The target is a bacterial Fe-S cluster protein.

Target sequence: MDIYKEEVMDHSEHPRNQGSFDNVLIKDGQVGQILEGRDSNVSCGDMVQFQLRVEDGKIVEVKWKGVGCAIATASASKLSEYLKGQALEDVREMSEEEMVEKGIGFSVNPGREKCLMLPVKVVRKILES

Starting minibinder: SELERLYREFLRTLERAMRRVMRREGMAGSPKGEALIRKYRRAFREVKEEVRAAGLSPEESEEAFMDAIFAFMQAFKEELAQ

Predicted starting complex, target first:
């Protein structure tokens, strides 16, 4: 079995960092600014929200929630793992192609590209605000 | 209208999401699941009417629909599991 296919199935069936920072309060060193963004591919039926907790210019924790296909889920799960620990400024300067290559690590045919790209577009939306 | 187009697309998103949950839980086609889908489709229609009455911009309308879908999906999952 292709290792790429196994990883995509794993992240779609067992997504990492899924959730939200509901009622998150500053407590015992869990301090930071929460940056939030969301978007949808209404034609594809996908919706994704990301929340980034930032301390001293670094993304220290990521949570996301969404509804959508396996590709969108796997993409969000993979990207959330990559973002943890990244400097905010470094991510802000990344191209979409760079985020896909480094953060998601798989590709899809053109018909599925919107599903793969939705989490990337959400993160860029967060960083542009 | 733009609002009607957005409403239909987000309603389809909501229904697809509910049906994926039903299949995952082995409840596809069940009377309980179908009744809950009808309940949340009706609730989503009420969201459209509220958005229309408030005169929200297209961007604000999308945000409202996404908020509703996130809330409805959480409630749907909880009720389905009861």
């Amino acid at each position: 079995m292709d290792i790429y296919k196994e990883e995509v199935m794993d992240h779609s069936e067992h997504p990492r960092n899924q959730g939200s920072f509901d009622n998150v309060l500053i407590k015992d060193g869990q301090v930071g600014q929460i940056l939030e963004g969301r978007d949808s591919n209404v034609s594809c039926g996908d919706m994704v929200q990301f929340q980034l907790r930032v301390e001293d210019g670094k993304i220290v924790e990521v949570k996301w929630k969404g509804v959508g296909c396996a590709i969108a889920t796997a993409s969000a799960s993979k990207l959330s793992e990559y973002l943890k620990g990244q400097a905010l400024e470094d991510v802000r300067e990344m191209s979409e192609e760079e985020m896909v290559e480094k953060g998601i690590g798989f590709s899809v045919n053109p018909g599925r590209e919107k599903c793969l790209m939705l989490p990337v577009k959400v993160v860029r939306k967060i960083l542009e605000s | 209208s733009e609002l009607e187009r957005l409403y239909r697309e987000f309603l389809r998103t909501l229904e697809r999401a509910m049906r994926r949950v039903m299949r995952r839980e082995g409840m596809a086609g069940s009377p309980k699941g179908e009744a809950l889908i009808r309940k949340y489709r009706r609730a989503f229609r009420e969201v459209k009417e509220e958005v229309r009455a408030a005169g929200l911009s297209p961007e604000e309308s999308e945000e409202a629909f996404m908020d509703a879908i996130f809330a409805f999906m959480q409630a749907f999952k909880e009720e389905l599991a009861q």

Everything said here about structures and binding comes from computational prediction, not from measurement.

Trial 1, F10Y/A17N in the binder's first helix, gives a predicted gain. F10 rests against target S40, V42 and M47. Tyrosine keeps the ring on V42 and M47 and adds a hydrogen bond to S40. N17 preserves alanine's contact with target V67 while hydrogen bonding to the backbone of G45 and G68, and binder R16 and R20 pick up backbone bonds nearby. Both mutations add polar bonds while keeping hydrophobic contacts, but their contributions can't be separated here. The pair becomes the baseline.

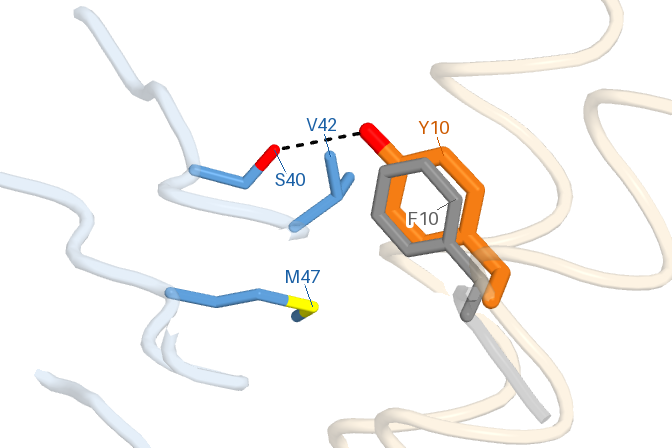
F10Y beside target S40, V42 and M47, with the old side chain in gray, the new one in orange and target residues in blue. Each close-up shows one of several predicted models, with close polar atoms joined by dashes; the text counts only contacts that most of the models share.

Trial 2, F70Y in helix 3, is predicted to bind far worse. F70 lies across the target's strands at M47, Q49, K65 and G66. Tyrosine loses Q49, and binder Y10 comes off target V42. The added hydroxyl finds no hydrogen bond with the target, so it may be costly to bury or may nudge the ring out of place.

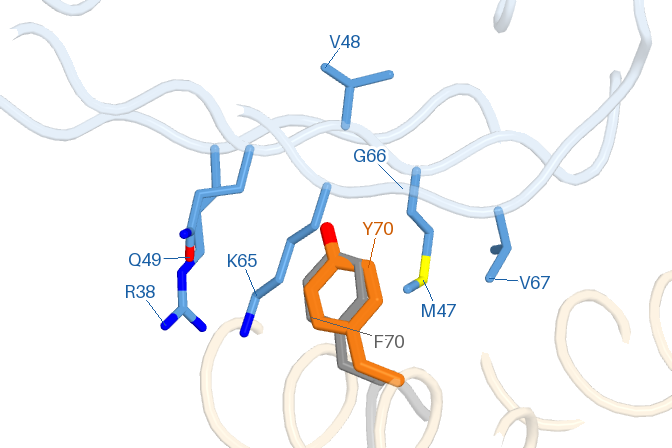
F70Y with target residues including M47, Q49, K65 and G66.

In trial 3, Y10L brings a large predicted loss. Leucine gives up the hydrogen bond to target S40 and the contact with V42, and only grazes M47. Binder T13 also loses its contact with target M47. Leucine is hydrophobic, but it is probably too short to span this patch and has no polar group to offer the serine.

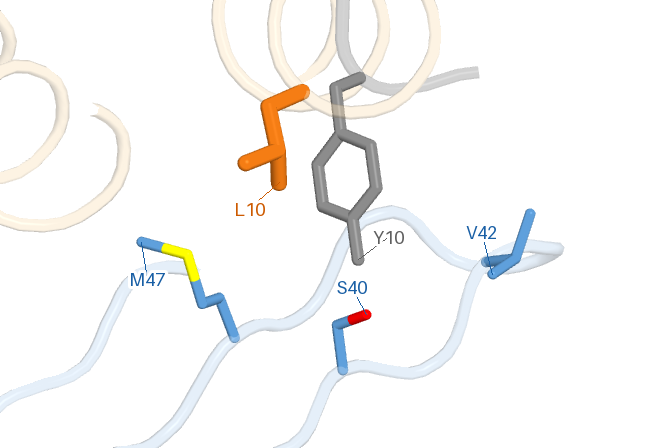
Y10L next to target S40, V42 and M47.

Trial 4, N17Y, ranks far lower than the baseline. Tyrosine still touches target V67 and bonds to the G68 backbone, but the bond to G45 is gone. Binder R20 also trades its bonds to the target's C44 and G45 backbone for one to G68. A compact amide seems to bridge these two stretches of backbone in a way the bulky ring cannot.

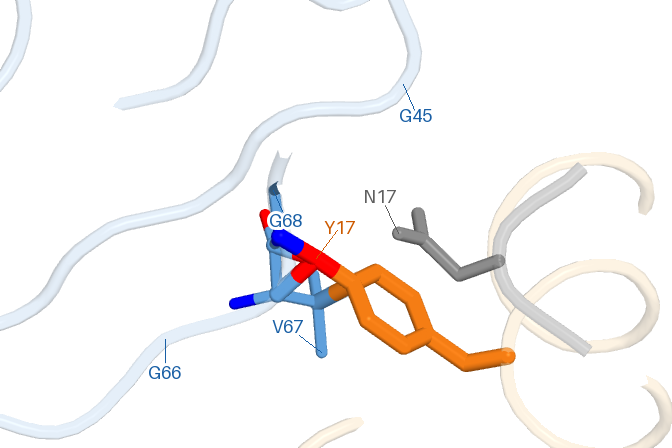
N17Y alongside target G45, G66, V67 and G68.

Trial 5, D67W in helix 3, is predicted to impair binding severely. Aspartate forms a salt bridge with R38 on a target strand, whereas tryptophan simply leans on that arginine. Across the interface, binder R20 loses its links to target C44, G45 and D46. Aromatic rings can pair well with arginine, but here the ring appears to be a poor substitute for a negative charge.

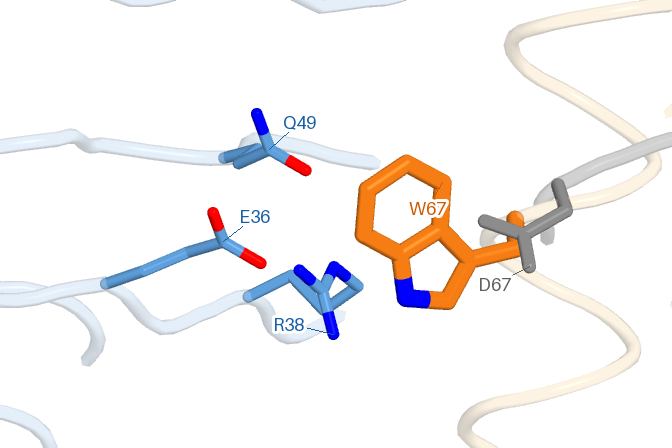
D67W near target E36, R38 and Q49.

With trial 6, R16M in helix 1, the design is predicted to bind better. R16 touches C44 in a target loop and hydrogen bonds to the backbone of S43 and C44. Methionine drops those contacts and settles against target G45, while binder R12 gains a bond to the target's V42 backbone. Glycine leaves the backbone exposed, and covering it with a flexible nonpolar side chain may be worth more than hydrogen bonds that compete with water. R16M joins the baseline.

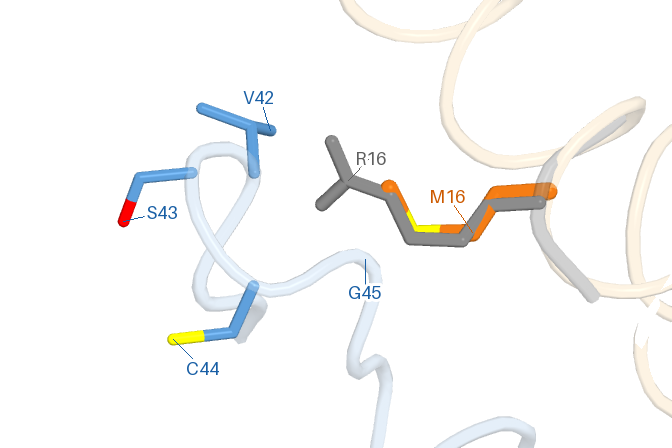
R16M with target V42, S43, C44 and G45.

Trial 7, F70D, is expected to be a much weaker binder. Aspartate makes a salt bridge with target K65 but abandons the ring's contacts with M47, Q49 and G66. Binder Y10 and T13 lose their hold on target M47 too. One new charge pair apparently cannot pay for breaking up the hydrophobic cluster around that methionine.

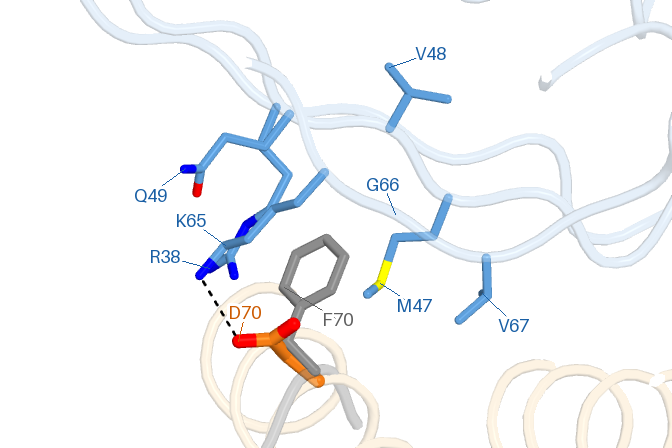
F70D among target residues including M47, Q49, K65 and G66.

Trial 8 repeats N17Y, now with M16 present, and the predicted loss is again large. Tyrosine keeps only the contact with target V67, losing both of asparagine's backbone bonds. Binder R20 once more shifts its hydrogen bonding from target C44 and G45 to G68, which suggests that a large residue at binder position 17 also disturbs its neighbor one helical turn away.

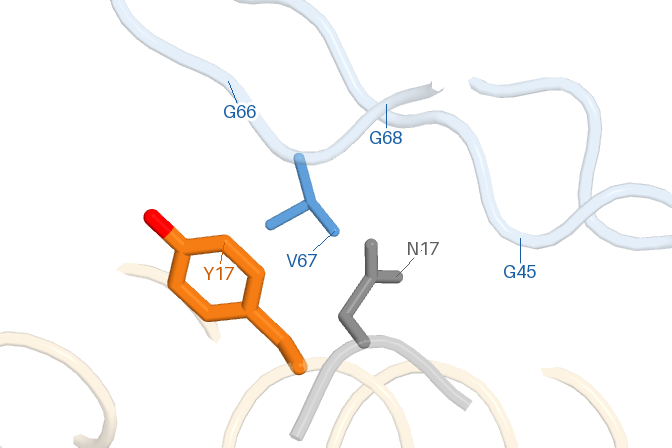
N17Y shown with target G45, G66, V67 and G68.

Trial 9, E9F in helix 1, ranks far lower. Glutamate and phenylalanine both sit against V42 in the target loop, so the ring gains no new partner. Meanwhile, binder Y10 loses its hydrogen bond to target S40, and binder R20 its bond to target G45. Phenylalanine beside valine is reasonable chemistry, but its bulk may shift the helix enough to spoil these directional contacts.

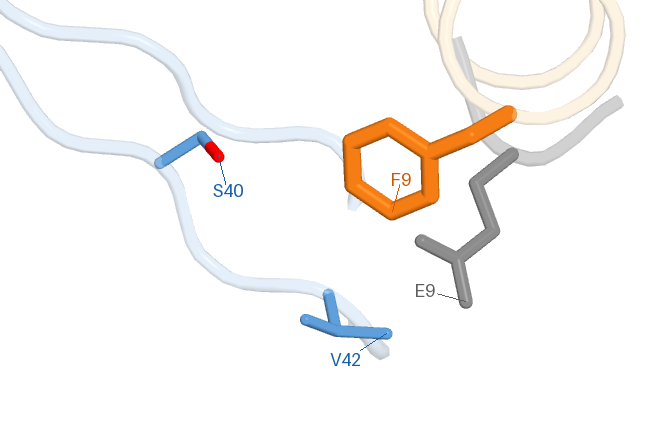
E9F beside target S40 and V42.

Trial 10 combines T13L/M66N, on helices 1 and 3, for a large predicted loss. L13 touches target G45 and M47, just as threonine does. N66 stays against target R38 and D39 and adds hydrogen bonds to D39 and S40, but loses methionine's contact with M47. Binder Y10 also loses both its bond to target S40 and its contact with M47. Asparagine may be competing for the serine, or leucine may be crowding the tyrosine; neither mutation is tested alone.

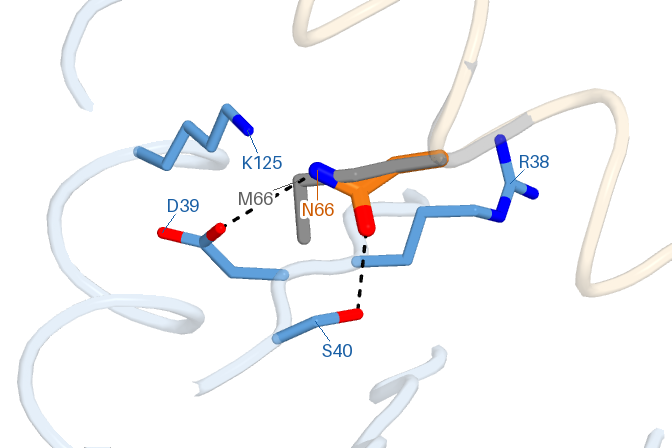
M66N with target R38, D39, S40 and K125, the old binder overlaid on the new pose.

Trial 11 applies D67W to the baseline carrying M16, and it is predicted to bind worse. The salt bridge to target R38 again gives way to simple contact. Binder E63 loses its backbone hydrogen bond with that arginine, and binder R20 its salt bridge to target D46. The penalty is smaller than in trial 5, but both comparisons favor aspartate.

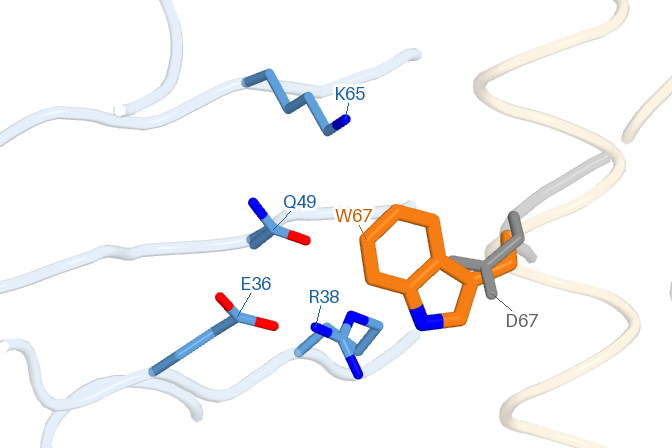
D67W with target E36, R38, Q49 and K65.

Trial 12 revisits F70Y on the same baseline and ranks far lower. This time tyrosine retains only target K65 and G66, losing both M47 and Q49. Binder E63 also loses its salt bridge and backbone bond to target R38. Together with trials 2 and 7, this suggests that the site tolerates polar groups poorly, even on an otherwise identical ring.

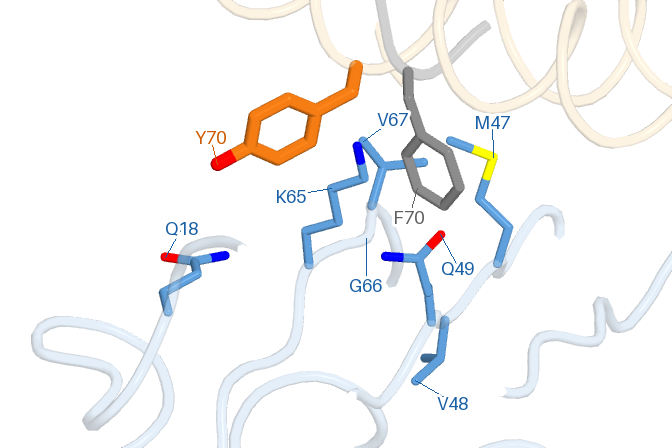
F70Y shown with target residues including M47, Q49, K65 and G66.

Trial 13, R12E in helix 1, leaves predicted binding about the same. R12 hydrogen bonds to the backbone of target V42, while glutamate makes no lasting contact with the target. Since losing the bond and reversing the charge matter so little, this position is probably peripheral. The baseline keeps R12.

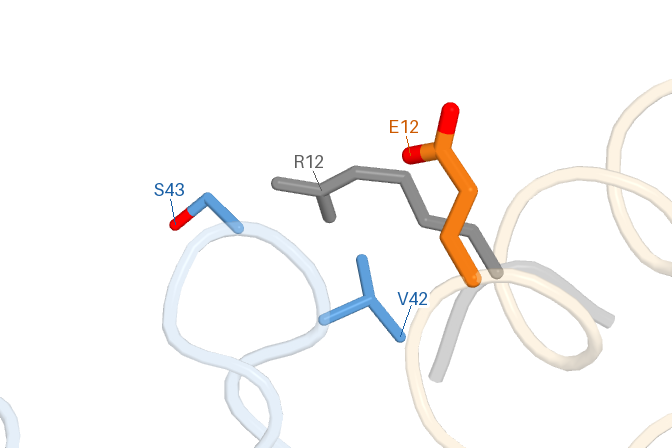
R12E near target V42 and S43.

Trial 14, R20K/E62R, is predicted to impair binding. In helix 1, R20 bonds to the backbone of target C44 and G45, forms a salt bridge with D46 and touches G68. Lysine merely brushes target G68 and C69. In helix 3, E62 only skims target S40, and R62 has no steady partner. A new salt bridge from binder E59 to target K125 does not compensate. The likelier cause is the loss of R20's branched guanidinium group, which can engage more partners than lysine's amine, though the double mutation leaves that unproven.

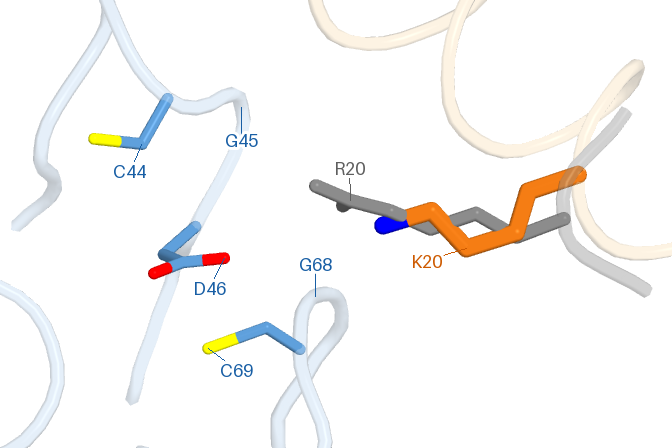
R20K with target C44, G45, D46, G68 and C69.

In trial 15, R12L ranks about level with the baseline. Like glutamate, leucine loses the bond to the target's V42 backbone and finds nothing to replace it. Positive, negative and nonpolar side chains thus fare alike at binder position 12, and the baseline is unchanged.

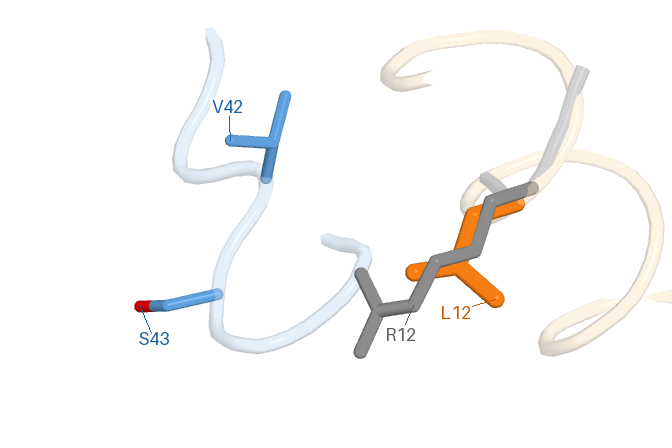
R12L near target V42 and S43.

Trial 16, E63N in helix 3, is predicted to improve binding. E63 lies against target R38, forming both a salt bridge and a backbone hydrogen bond with it. Asparagine keeps only the backbone bond, so the contacts don't explain the gain. Possibly the second negative charge is dispensable because binder D67 already pairs with that arginine. E63N is kept.

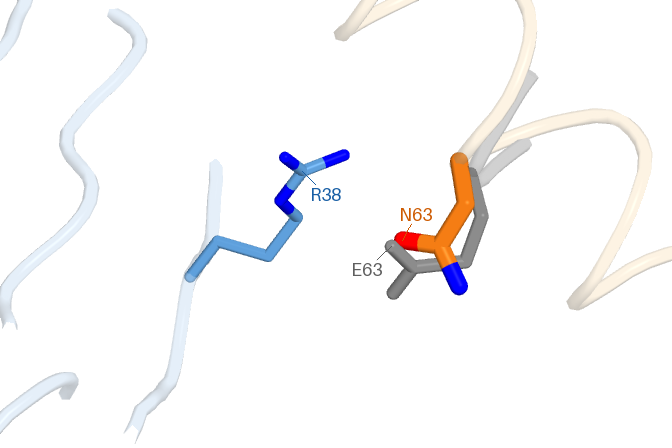
E63N beside target R38.

The best design overall carries F10Y/R16M/A17N/E63N. It is predicted to bind far better than the starting design, and its interface is modelled with confidence.

Final sequence: SELERLYREYLRTLEMNMRRVMRREGMAGSPKGEALIRKYRRAFREVKEEVRAAGLSPEESENAFMDAIFAFMQAFKEELAQ

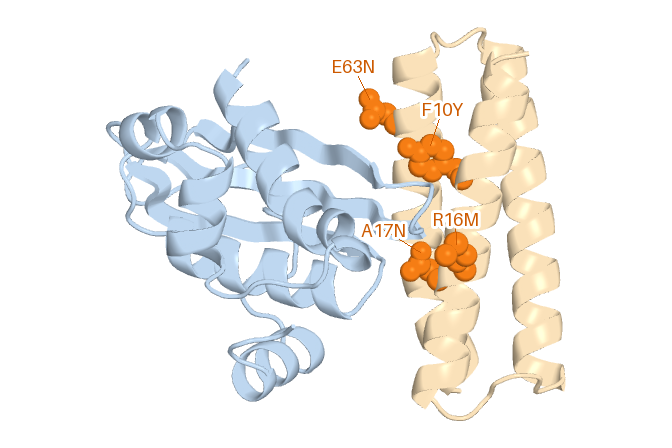
The whole final complex, with the target in pale blue, the binder in pale orange and the side chains that differ from the start as orange spheres.

For this target, the predictions favor a binder that surrounds target M47 with close-fitting side chains, here Y10 and T13 from helix 1 and M66, I69 and F70 from helix 3. The two rings have different requirements. Binder position 10 does best with tyrosine, which can also bond to target S40, while position 70 favors phenylalanine over tyrosine or aspartate.

Around that cluster, the predictions reward side chains that suit the target's exposed backbone at C44, G45 and G68. On the binder, that means a small amide at 17, methionine at 16 to cover target G45, and probably arginine at 20, which also pairs with target D46. Facing target R38, the favored combination is a charged aspartate at binder position 67 and a neutral asparagine at 63. Binder position 12 accepts varied chemistry.

The predictions argue against bulky aromatics at binder positions 9, 17 and 67, leucine at 10, and the pairs T13L/M66N and R20K/E62R. They also disfavor adding hydrogen bonds or salt bridges at the cost of the packing around target M47.